A tyrosine in a helix near the N terminus is the most distinctive residue of this site, which also takes in two loop stretches and helices carrying glutamates. The target was the protein component of ribonuclease P from Zavarzinella, and the binder was an antibody Fv.

Target sequence: MPRFRPYEHLRRAADFQAVYDRRRSAANGILVVYARENGMAYSRVGLSVSKKFGSAVRRNRIRRLLREAYRLSKEELPTGYDFVLVPRPRDDYALGDIRESLGKLVKQAVKKIEKDAQEPKPAEEPT

Starting design: VH: EVQLQQSGAELVKPGASVKLSCTASGFPSGAYDMHWVKQRPEKGLEWIGRIIMGYGSIKYDPKFQDKATITADTSSNTAYLQLSSLTSEDTAVYYCAGSRTVDKVYWGQGTTLTVSS VL: DIQMTQSPASLSASVGETVTITCRASGNVYSRLAWYQQKQGKSPQLLVYNANSLADGVPSRFSGSGSGTQYSLKINSLQPEDFGSYYCQHDLVYPLTFGGGTKLEIK

The two are predicted to dock like this:
């Protein structure tokens, strides 16, 4: 079974900012995934859950669901990236839907990063 | 079952280039890492670099960055190691090693490269 | 870069003995440390991952231990098939360096 070790968590504000500053992301109606190369032989993940989601209990439930989706999916995901997961507000979240979105969006974001290495730098990332 | 099959032994002259190959079969769909490792007699194992198959992300040990070029053909699940400006220091066995998780690493049989005038 | 210093470089032992090989990292590798066995003329094989977890099919006489910068591979009750070379490798940050190796020979 895949493990989710403490060092695989993105915790420092500077690390989150570095991911955002890389300006490579993908999104759908469930989730936004930001990505950045990290120079490590493993990936790390951080969660950004807005206070507008409600109480601390509700936000912690969403965080736990996102962590579980990542843990179950990480063997299918590429290594060597820092990811930040930002859930979009919704009435409900199903683990399977989160996992499917995570897989698709990570693939999209990482492919954008790898295209940067092969092509001239874009002038500005779309928003 | 996962299997890695490497190309055959090479005998080449100094100054030439060579392209070694490693074809994987049996990996589940999704990304996996393919590593290249050099082993000279009496020198042990040296990590050269790795490519993420399917995504194309490449990392090198800096000491090989000007010697080695790693590429891949995703449609054939084949990774390549090109070595340029060959010298006697490049005489070695070269292994590929494939991995999706830390608990399972699959090795090719090795390719012997001999650089001889 | 993290350098791996492995000792001893060579070791002679008799069948039935217990041997320990050590690996020191120049920086903390957070137990992201693998041990490989390589028999003469063959490809390396994974023995231990994450410092102390045995790969599938590895006999229980092998064990890994350590944390931080200090790691060890222990072989209890050495068997004839255990002779060969042993390498540690970290997989924390690139480059993924190997230790220099330990050649284990029959006494």
């Amino acid at each position: 079974m895949p493990r989710f070790r403490p060092y695989e968590h993105l915790r420092r504000a500077a690390d989150f900012q570095a991911v955002y500053d890389r300006r490579r992301s993908a999104a759908n109606g469930i989730l936004v995934v930001y990505a950045r190369e990290n120079g490590m032989a493993y990936s790390r993940v951080g969660l950004s859950v807005s206070k507008k989601f409600g109480s601390a209990v509700r936000r912690n439930r969403i965080r736990r669901l996102l962590r579980e989706a990542y843990r179950l999916s990480k063997e299918e995901l590429p290594t060597g990236y820092d990811f930040v997961l930002v859930p979009r507000p919704r009435d409900d979240y199903a683990l399977g839907d989160i996992r499917e979105s995570l897989g698709k969006l990570v693939k999209q974001a990482v492919k954008k990063i790898e295209k940067d290495a092969q092509e001239p730098k874009p002038a500005e990332e779309p928003t | 079952e996962v299997q890695l099959q490497q190309s055959g032994a090479e005998l080449v002259k100094p100054g030439a280039s060579v392209k070694l190959s490693c074809t994987a079969s049996g990996f589940p769909s999704g990304a996996y890492d393919m590593h290249w490792v050099k082993q000279r007699p009496e020198k042990g194992l040296e990590w050269i670099g790795r490519i993420i198959m399917g995504y194309g992300s490449i990392k090198y040990d800096p000491k090989f960055q000007d010697k080695a070029t790693i590429t891949a053909d995703t449609s054939s699940n084949t990774a390549y190691l090109q070595l340029s400006s060959l010298t006697s220091e490049d005489t070695a066995v070269y292994y590929c090693a494939g991995s999706r998780t830390v608990d399972k690493v699959y090795w090719g049989q090795g390719t012997t490269l001999t650089v001889s005038s | 870069d993290i350098q791996m210093t492995q000792s001893p470089a060579s070791l002679s032992a008799s069948v039935g003995e217990t041997v320990t090989i050590t690996c020191r990292a120049s920086g903390n590798v957070y137990s992201r440390l693998a041990w490989y066995q390589q028999k003469q003329g063959k490809s390396p094989q994974l023995l231990v991952y994450n410092a102390n977890s045995l790969a599938d099919g590895v006999p229980s006489r092998f064990s890994g231990s350590g944390s931080g910068t200090q790691y060890s591979l222990k072989i209890n009750s050495l068997q004839p098939e255990d002779f060969g070379s042993y390498y540690c490798q970290h997989d924390l940050v690139y480059p993924l360096t190997f230790g220099g190796g330990t050649k284990l020979e029959i006494k």

Nothing was measured in the lab, and every structure and effect described here was computed. H: and L: mark the antibody's heavy and light chains, each numbered sequentially, and residues without a prefix belong to the target. Each variant was built on the working design, the best one up to that point.

## Variant 1: L:L92->F

In CDR-L3, L:L92->F gave what was predicted to be a worse binder. Neither the starting design nor this aromatic variant could be placed reliably on the target, so contacts offered no explanation. The leucine stayed.

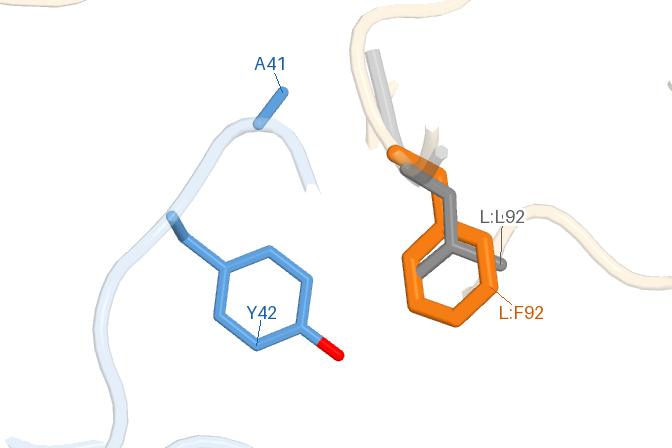
L:L92->F is shown near A41 and Y42, with the old side chain gray, the new one orange and the target's residues blue. Dashes in these pictures mark polar contacts in a single prediction; the text counts only contacts that most of the models share.

## Variant 2: H:R50->S and H:T101->I

With H:R50->S and H:T101->I present, the binder's hold was predicted to loosen. The pair removed a charge from CDR-H2 and a hydroxyl from CDR-H3. The binding mode remained uncertain, and neither change could be blamed individually. Both were dropped.

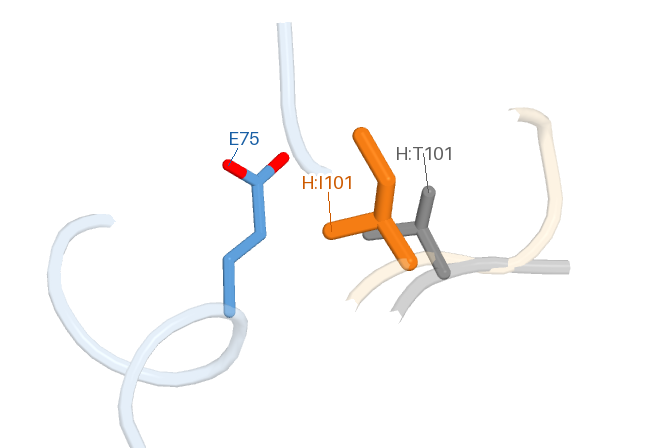
H:T101->I is shown with the target's E75.

## Variant 3: H:G56->P

For the H:G56->P variant, the predicted strength of binding shrank. Proline restricts the backbone far more than glycine and may have suited CDR-H2 poorly, though there was still no dependable model of the complex to check. The glycine was kept.

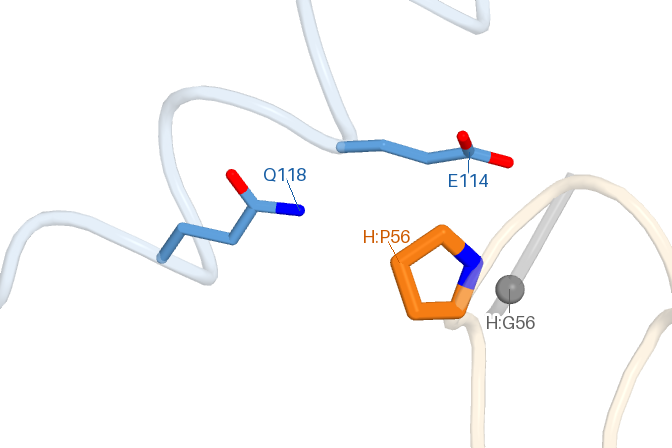
H:G56->P is shown with the target's E114 and Q118.

## Variant 4: L:D91->N

Following L:D91->N, predicted binding was enhanced, and the antibody took up a definite position on the target. The new CDR-L3 asparagine only grazed A41, too little to explain the gain. Removing the negative charge while keeping the shape may have helped the loop indirectly. This became the working design.

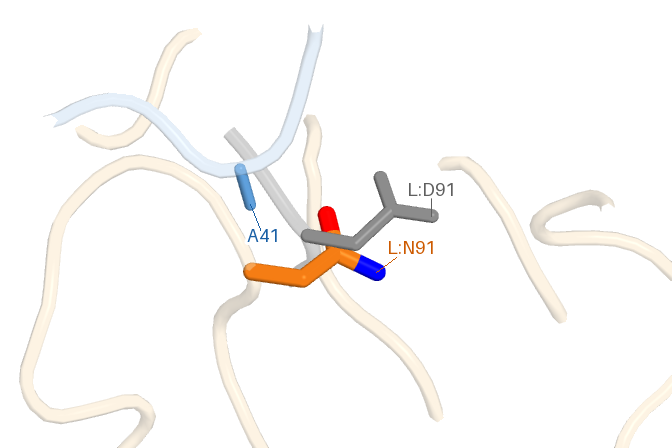
L:D91->N is shown with the target's A41.

## Variant 5: L:Y94->L

Also in CDR-L3, L:Y94->L made a better binder by prediction. The tyrosine had rested against the loop of G39, M40 and A41, whereas the leucine kept only the main-chain hydrogen bond to G39. L:V93 also lost contact with M40, and the antibody shifted. Those losses did not explain the gain, though the smaller side chain may have allowed a better overall seating. The change was carried forward.

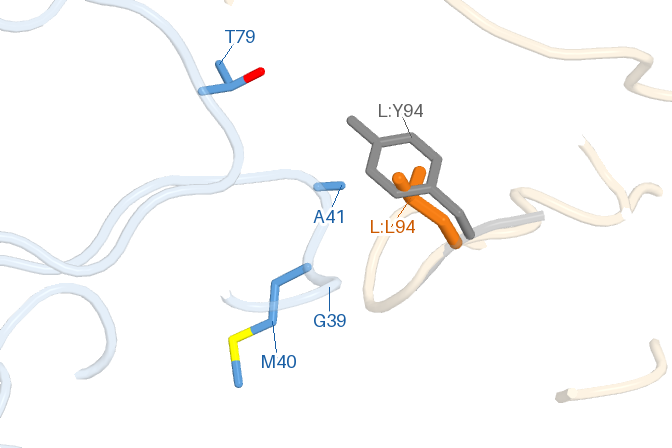
L:Y94->L is shown with the target's G39, M40, A41 and T79.

## Variant 6: H:I52->N and L:L92->I

When H:I52->N and L:L92->I were both present, the modelled hold loosened sharply and the antibody no longer docked reliably. H:I52 in CDR-H2 had lain against P78, and L:L92 had made a main-chain hydrogen bond with A41. A polar amide may have been a poor partner for the proline ring, or the β-branched isoleucine may have disturbed CDR-L3. Neither was kept.

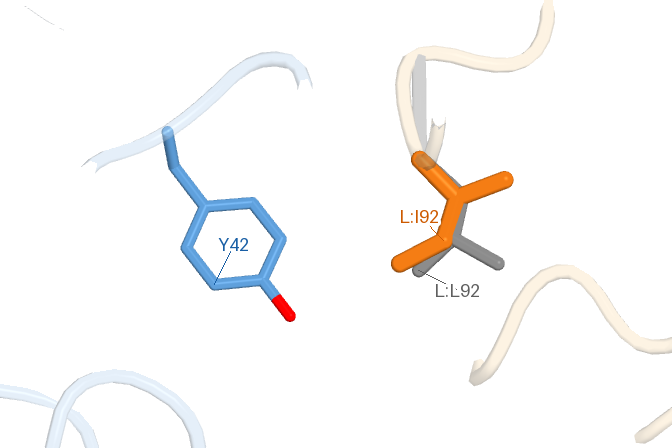
L:L92->I is shown with the target's Y42.

## Variant 7: L:L96->F

For the L:L96->F variant, computed binding strength fell steeply, leaving no trustworthy placement. This CDR-L3 leucine had only brushed A41, so little direct contact was at stake. The larger ring may instead have crowded the loop or the junction of the two chains. It was discarded.

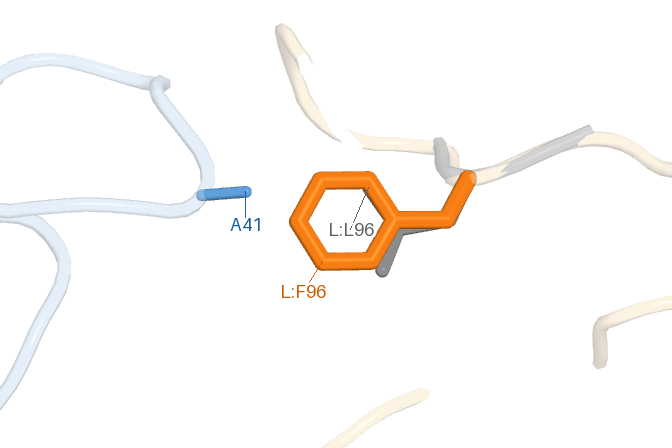
L:L96->F is laid onto the earlier design's pose beside the target's A41.

## Variant 8: H:A31->K

After H:A31->K in CDR-H1, predicted binding improved. The alanine had touched P78 and made a main-chain hydrogen bond with E76. The lysine instead lay along E76 and L77 and hydrogen-bonded to the L77 backbone.

Nearby, H:S29 gained a hydrogen bond to E76, H:Y55 gained one to the E76 backbone, and H:I52 reached T79, while H:R100 lost its bond to the E75 backbone. A long, positive side chain plausibly suited this acidic helix end. It joined the working design.

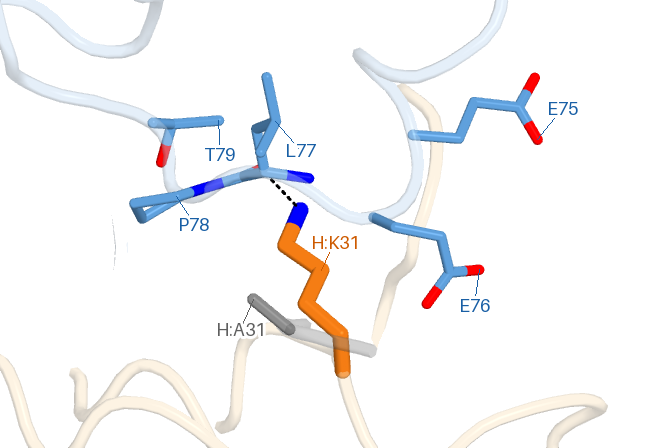
H:A31->K is shown with the target's E75, E76, L77, P78 and T79.

## Variant 9: H:D33->E and L:L92->Q

Across CDR-H1 and CDR-L3, H:D33->E and L:L92->Q together gave a better predicted binder. The aspartate had hardly reached T79, but the longer glutamate hydrogen-bonded to it. The glutamine preserved the main-chain bond with A41 and both leaned on Y42 and hydrogen-bonded to it.

L:L94 also settled against A41, while H:K31 lost its L77 bond and came near the similarly charged K107. The new polar contacts probably outweighed those costs, although the credit could not be divided. Both changes were retained.

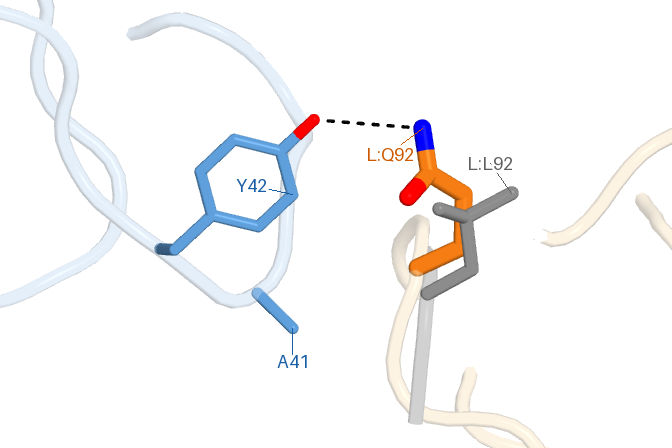
L:L92->Q is shown with the target's A41 and Y42.

## Variant 10: H:R100->Y and L:L94->I

With H:R100->Y and L:L94->I in place, the hold was predicted to loosen greatly. H:R100 in CDR-H3 had formed salt bridges with E75 and E76, and the tyrosine found no lasting partner. The isoleucine kept the main-chain bond to G39 but leaned on that residue instead of A41.

H:S29 lost its bond to E76, and H:S57 came away from E114. H:K31 moved from K107 and bonded to the E75 and L77 backbones, evidently without compensating. The lost charge pairing was a likely contributor, and both changes were dropped.

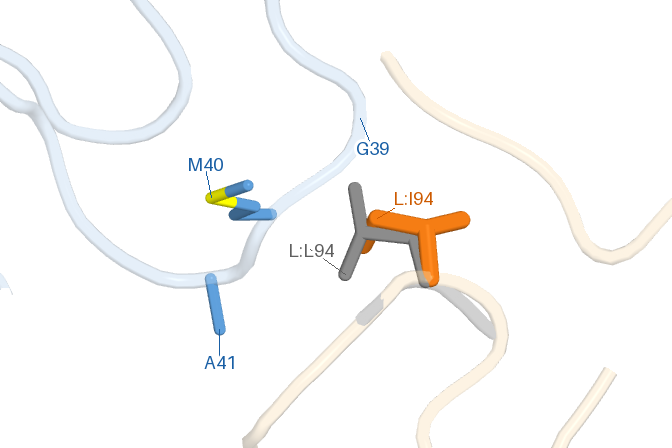
L:L94->I is shown with the target's G39, M40 and A41.

## Variant 11: H:Y55->F and H:R100->Y

For the variant with H:Y55->F and H:R100->Y, predicted binding strength declined. H:Y55 in CDR-H2 had hydrogen-bonded to the E76 backbone and nestled against L77, P78 and K107. Lacking the hydroxyl, phenylalanine kept only the P78 and K107 contacts.

The salt bridges from position H:100 vanished again, while H:K31 left K107 and regained its L77 bond. Both changes removed polar links to E76, so either could have mattered. The working design was unchanged.

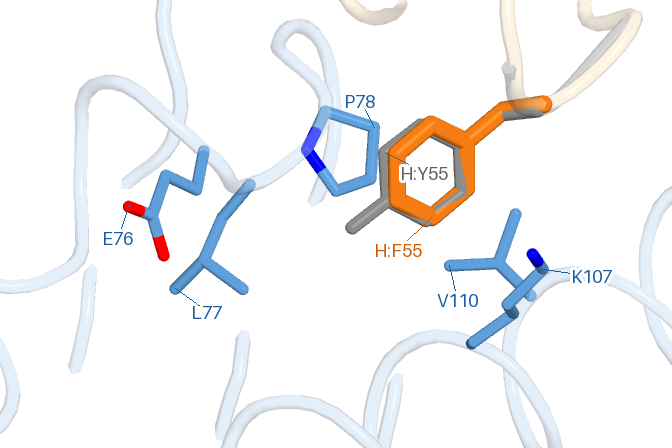
H:Y55->F is shown with the target's E76, L77, P78, K107 and V110.

## Variant 12: H:Y55->F and L:L94->G

Following H:Y55->F and L:L94->G, predicted binding was greatly reduced, and no convincing complex formed. The pair removed the hydroxyl that had bonded to E76 and the side chain that had covered A41. Glycine may also have loosened the backbone facing G39. Since H:F55 had stayed docked in variant 11, suspicion fell on the glycine, but it was not tested alone. Neither change was kept.

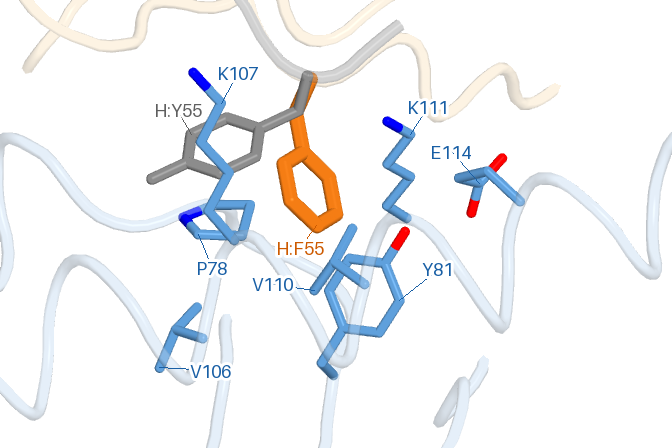
H:Y55->F is laid onto the earlier design's pose among target residues including P78, Y81, K107 and V110.

## Variant 13: H:Y55->R and L:R32->F

In CDR-H2 and CDR-L1, H:Y55->R and L:R32->F produced a far worse predicted binder with no settled position. L:R32 had stretched across Y7 and Y42 and hydrogen-bonded to Y7, a bond that a phenylalanine side chain cannot make. Arginine at H:55 would have replaced the ring against P78 with a positive charge near K107. Either could have been harmful, and both were abandoned.

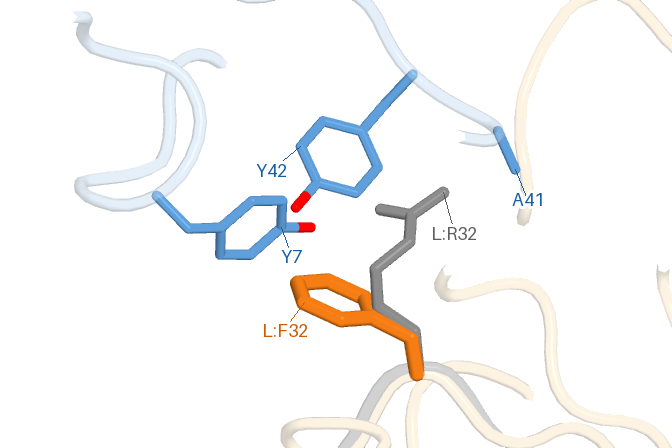
L:R32->F is laid onto the earlier design's pose with the target's Y7, A41 and Y42.

## Variant 14: L:Y30->V and L:N50->Q

With both L:Y30->V and L:N50->Q, the hold was predicted to tighten. The CDR-L1 tyrosine had made no consistent contact, whereas the compact valine sat against Y7. In CDR-L2, asparagine had just skimmed R5, and glutamine, one carbon longer, hydrogen-bonded to it. Each added a contact near the target's N terminus, so either or both may have helped. The pair entered the working design.

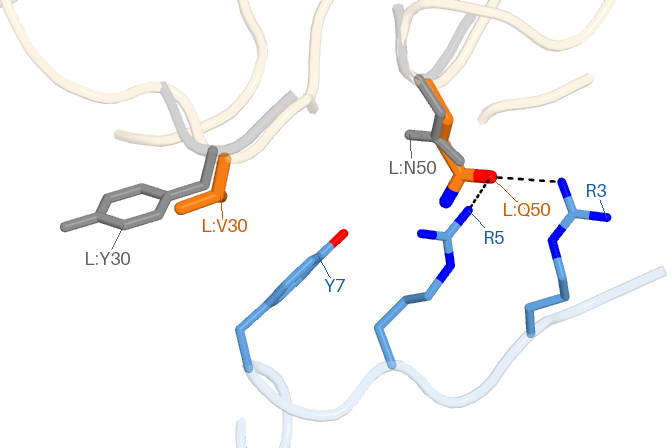
L:Y30->V and L:N50->Q are shown with the target's R3, R5 and Y7.

## Variant 15: L:R32->L

For the L:R32->L variant, modelled binding strength dropped sharply, and the docking became unreliable. This single change showed how much the prediction depended on the arginine. Leucine is shorter and nonpolar, so it could not hydrogen-bond to Y7 and probably could not span Y7 and Y42. The arginine stayed.

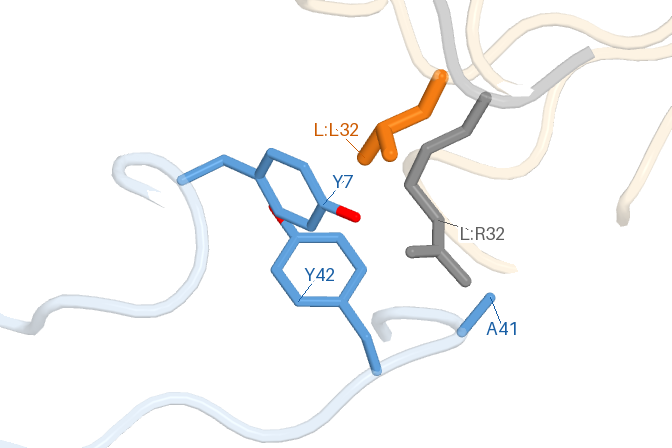
L:R32->L is shown with the target's Y7, A41 and Y42.

## Variant 16: L:R32->F and L:V93->S

After L:R32->F and L:V93->S, predicted binding was much reduced, again without a credible placement. L:V93 had only glanced off G39, M40 and A41, so losing the arginine's contacts with both tyrosines was the likelier cause, in line with variant 15. The serine's own effect remained unknown, and neither change was kept.

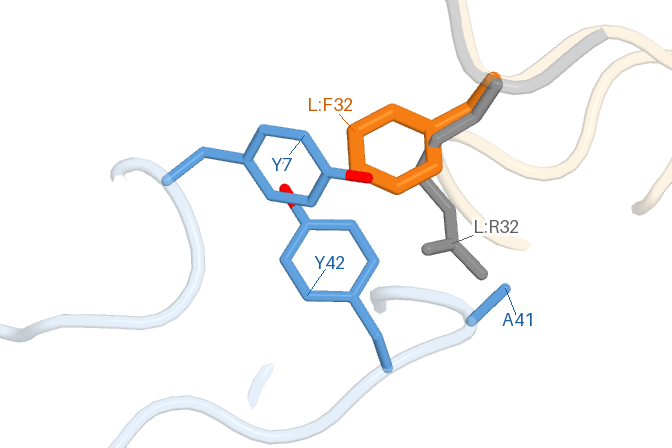
L:R32->F is laid onto the earlier design's pose beside the target's Y7, A41 and Y42.

## What the target wants

Variant 14 was the best design overall, with a confidently modelled interface and far better predicted binding than the start. It carried H:A31->K, H:D33->E, L:Y30->V, L:N50->Q, L:D91->N, L:L92->Q and L:Y94->L.

Final design: VH: EVQLQQSGAELVKPGASVKLSCTASGFPSGKYEMHWVKQRPEKGLEWIGRIIMGYGSIKYDPKFQDKATITADTSSNTAYLQLSSLTSEDTAVYYCAGSRTVDKVYWGQGTTLTVSS VL: DIQMTQSPASLSASVGETVTITCRASGNVVSRLAWYQQKQGKSPQLLVYQANSLADGVPSRFSGSGSGTQYSLKINSLQPEDFGSYYCQHNQVLPLTFGGGTKLEIK

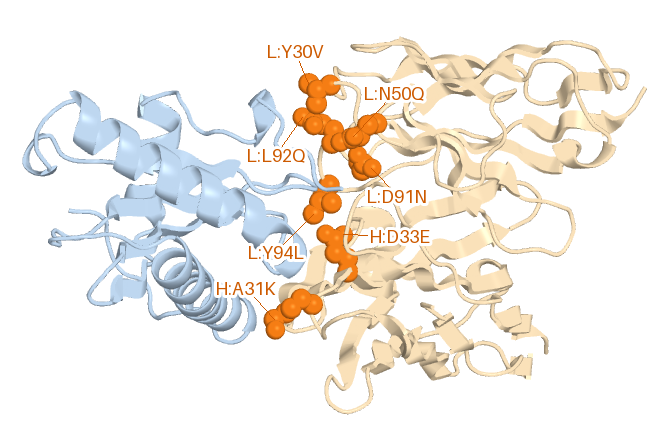
The whole final complex is shown with the target pale blue, the binder pale orange and the side chains that differ from the start as orange spheres.

On the light chain, the predictions favored arginine at L:32 to span Y7 and Y42, flanked by a compact valine at L:30 and glutamines at L:50 and L:92 that reached R5 and Y42. The loop from G39 to A41 was held by main-chain hydrogen bonds from L:92 and L:94. Leucine suited L:94, and neutral asparagine was preferred to aspartate at L:91.

On the heavy chain, they favored positive side chains at H:100 and H:31 beside E75 and E76, and a glutamate at H:33 long enough to reach T79. H:I52 and H:Y55 covered P78, with the tyrosine also bonding to the E76 backbone. Serines at H:29 and H:57 added hydrogen bonds, the first to E76 and the second to Y81 and E114.

The clearest things to avoid were a nonpolar residue at L:32, phenylalanine at L:96 and, from before the complex was well defined, phenylalanine at L:92 or proline at H:56. Replacing H:R100, H:Y55 or H:I52 was also predicted to weaken binding, though these were only tried in pairs.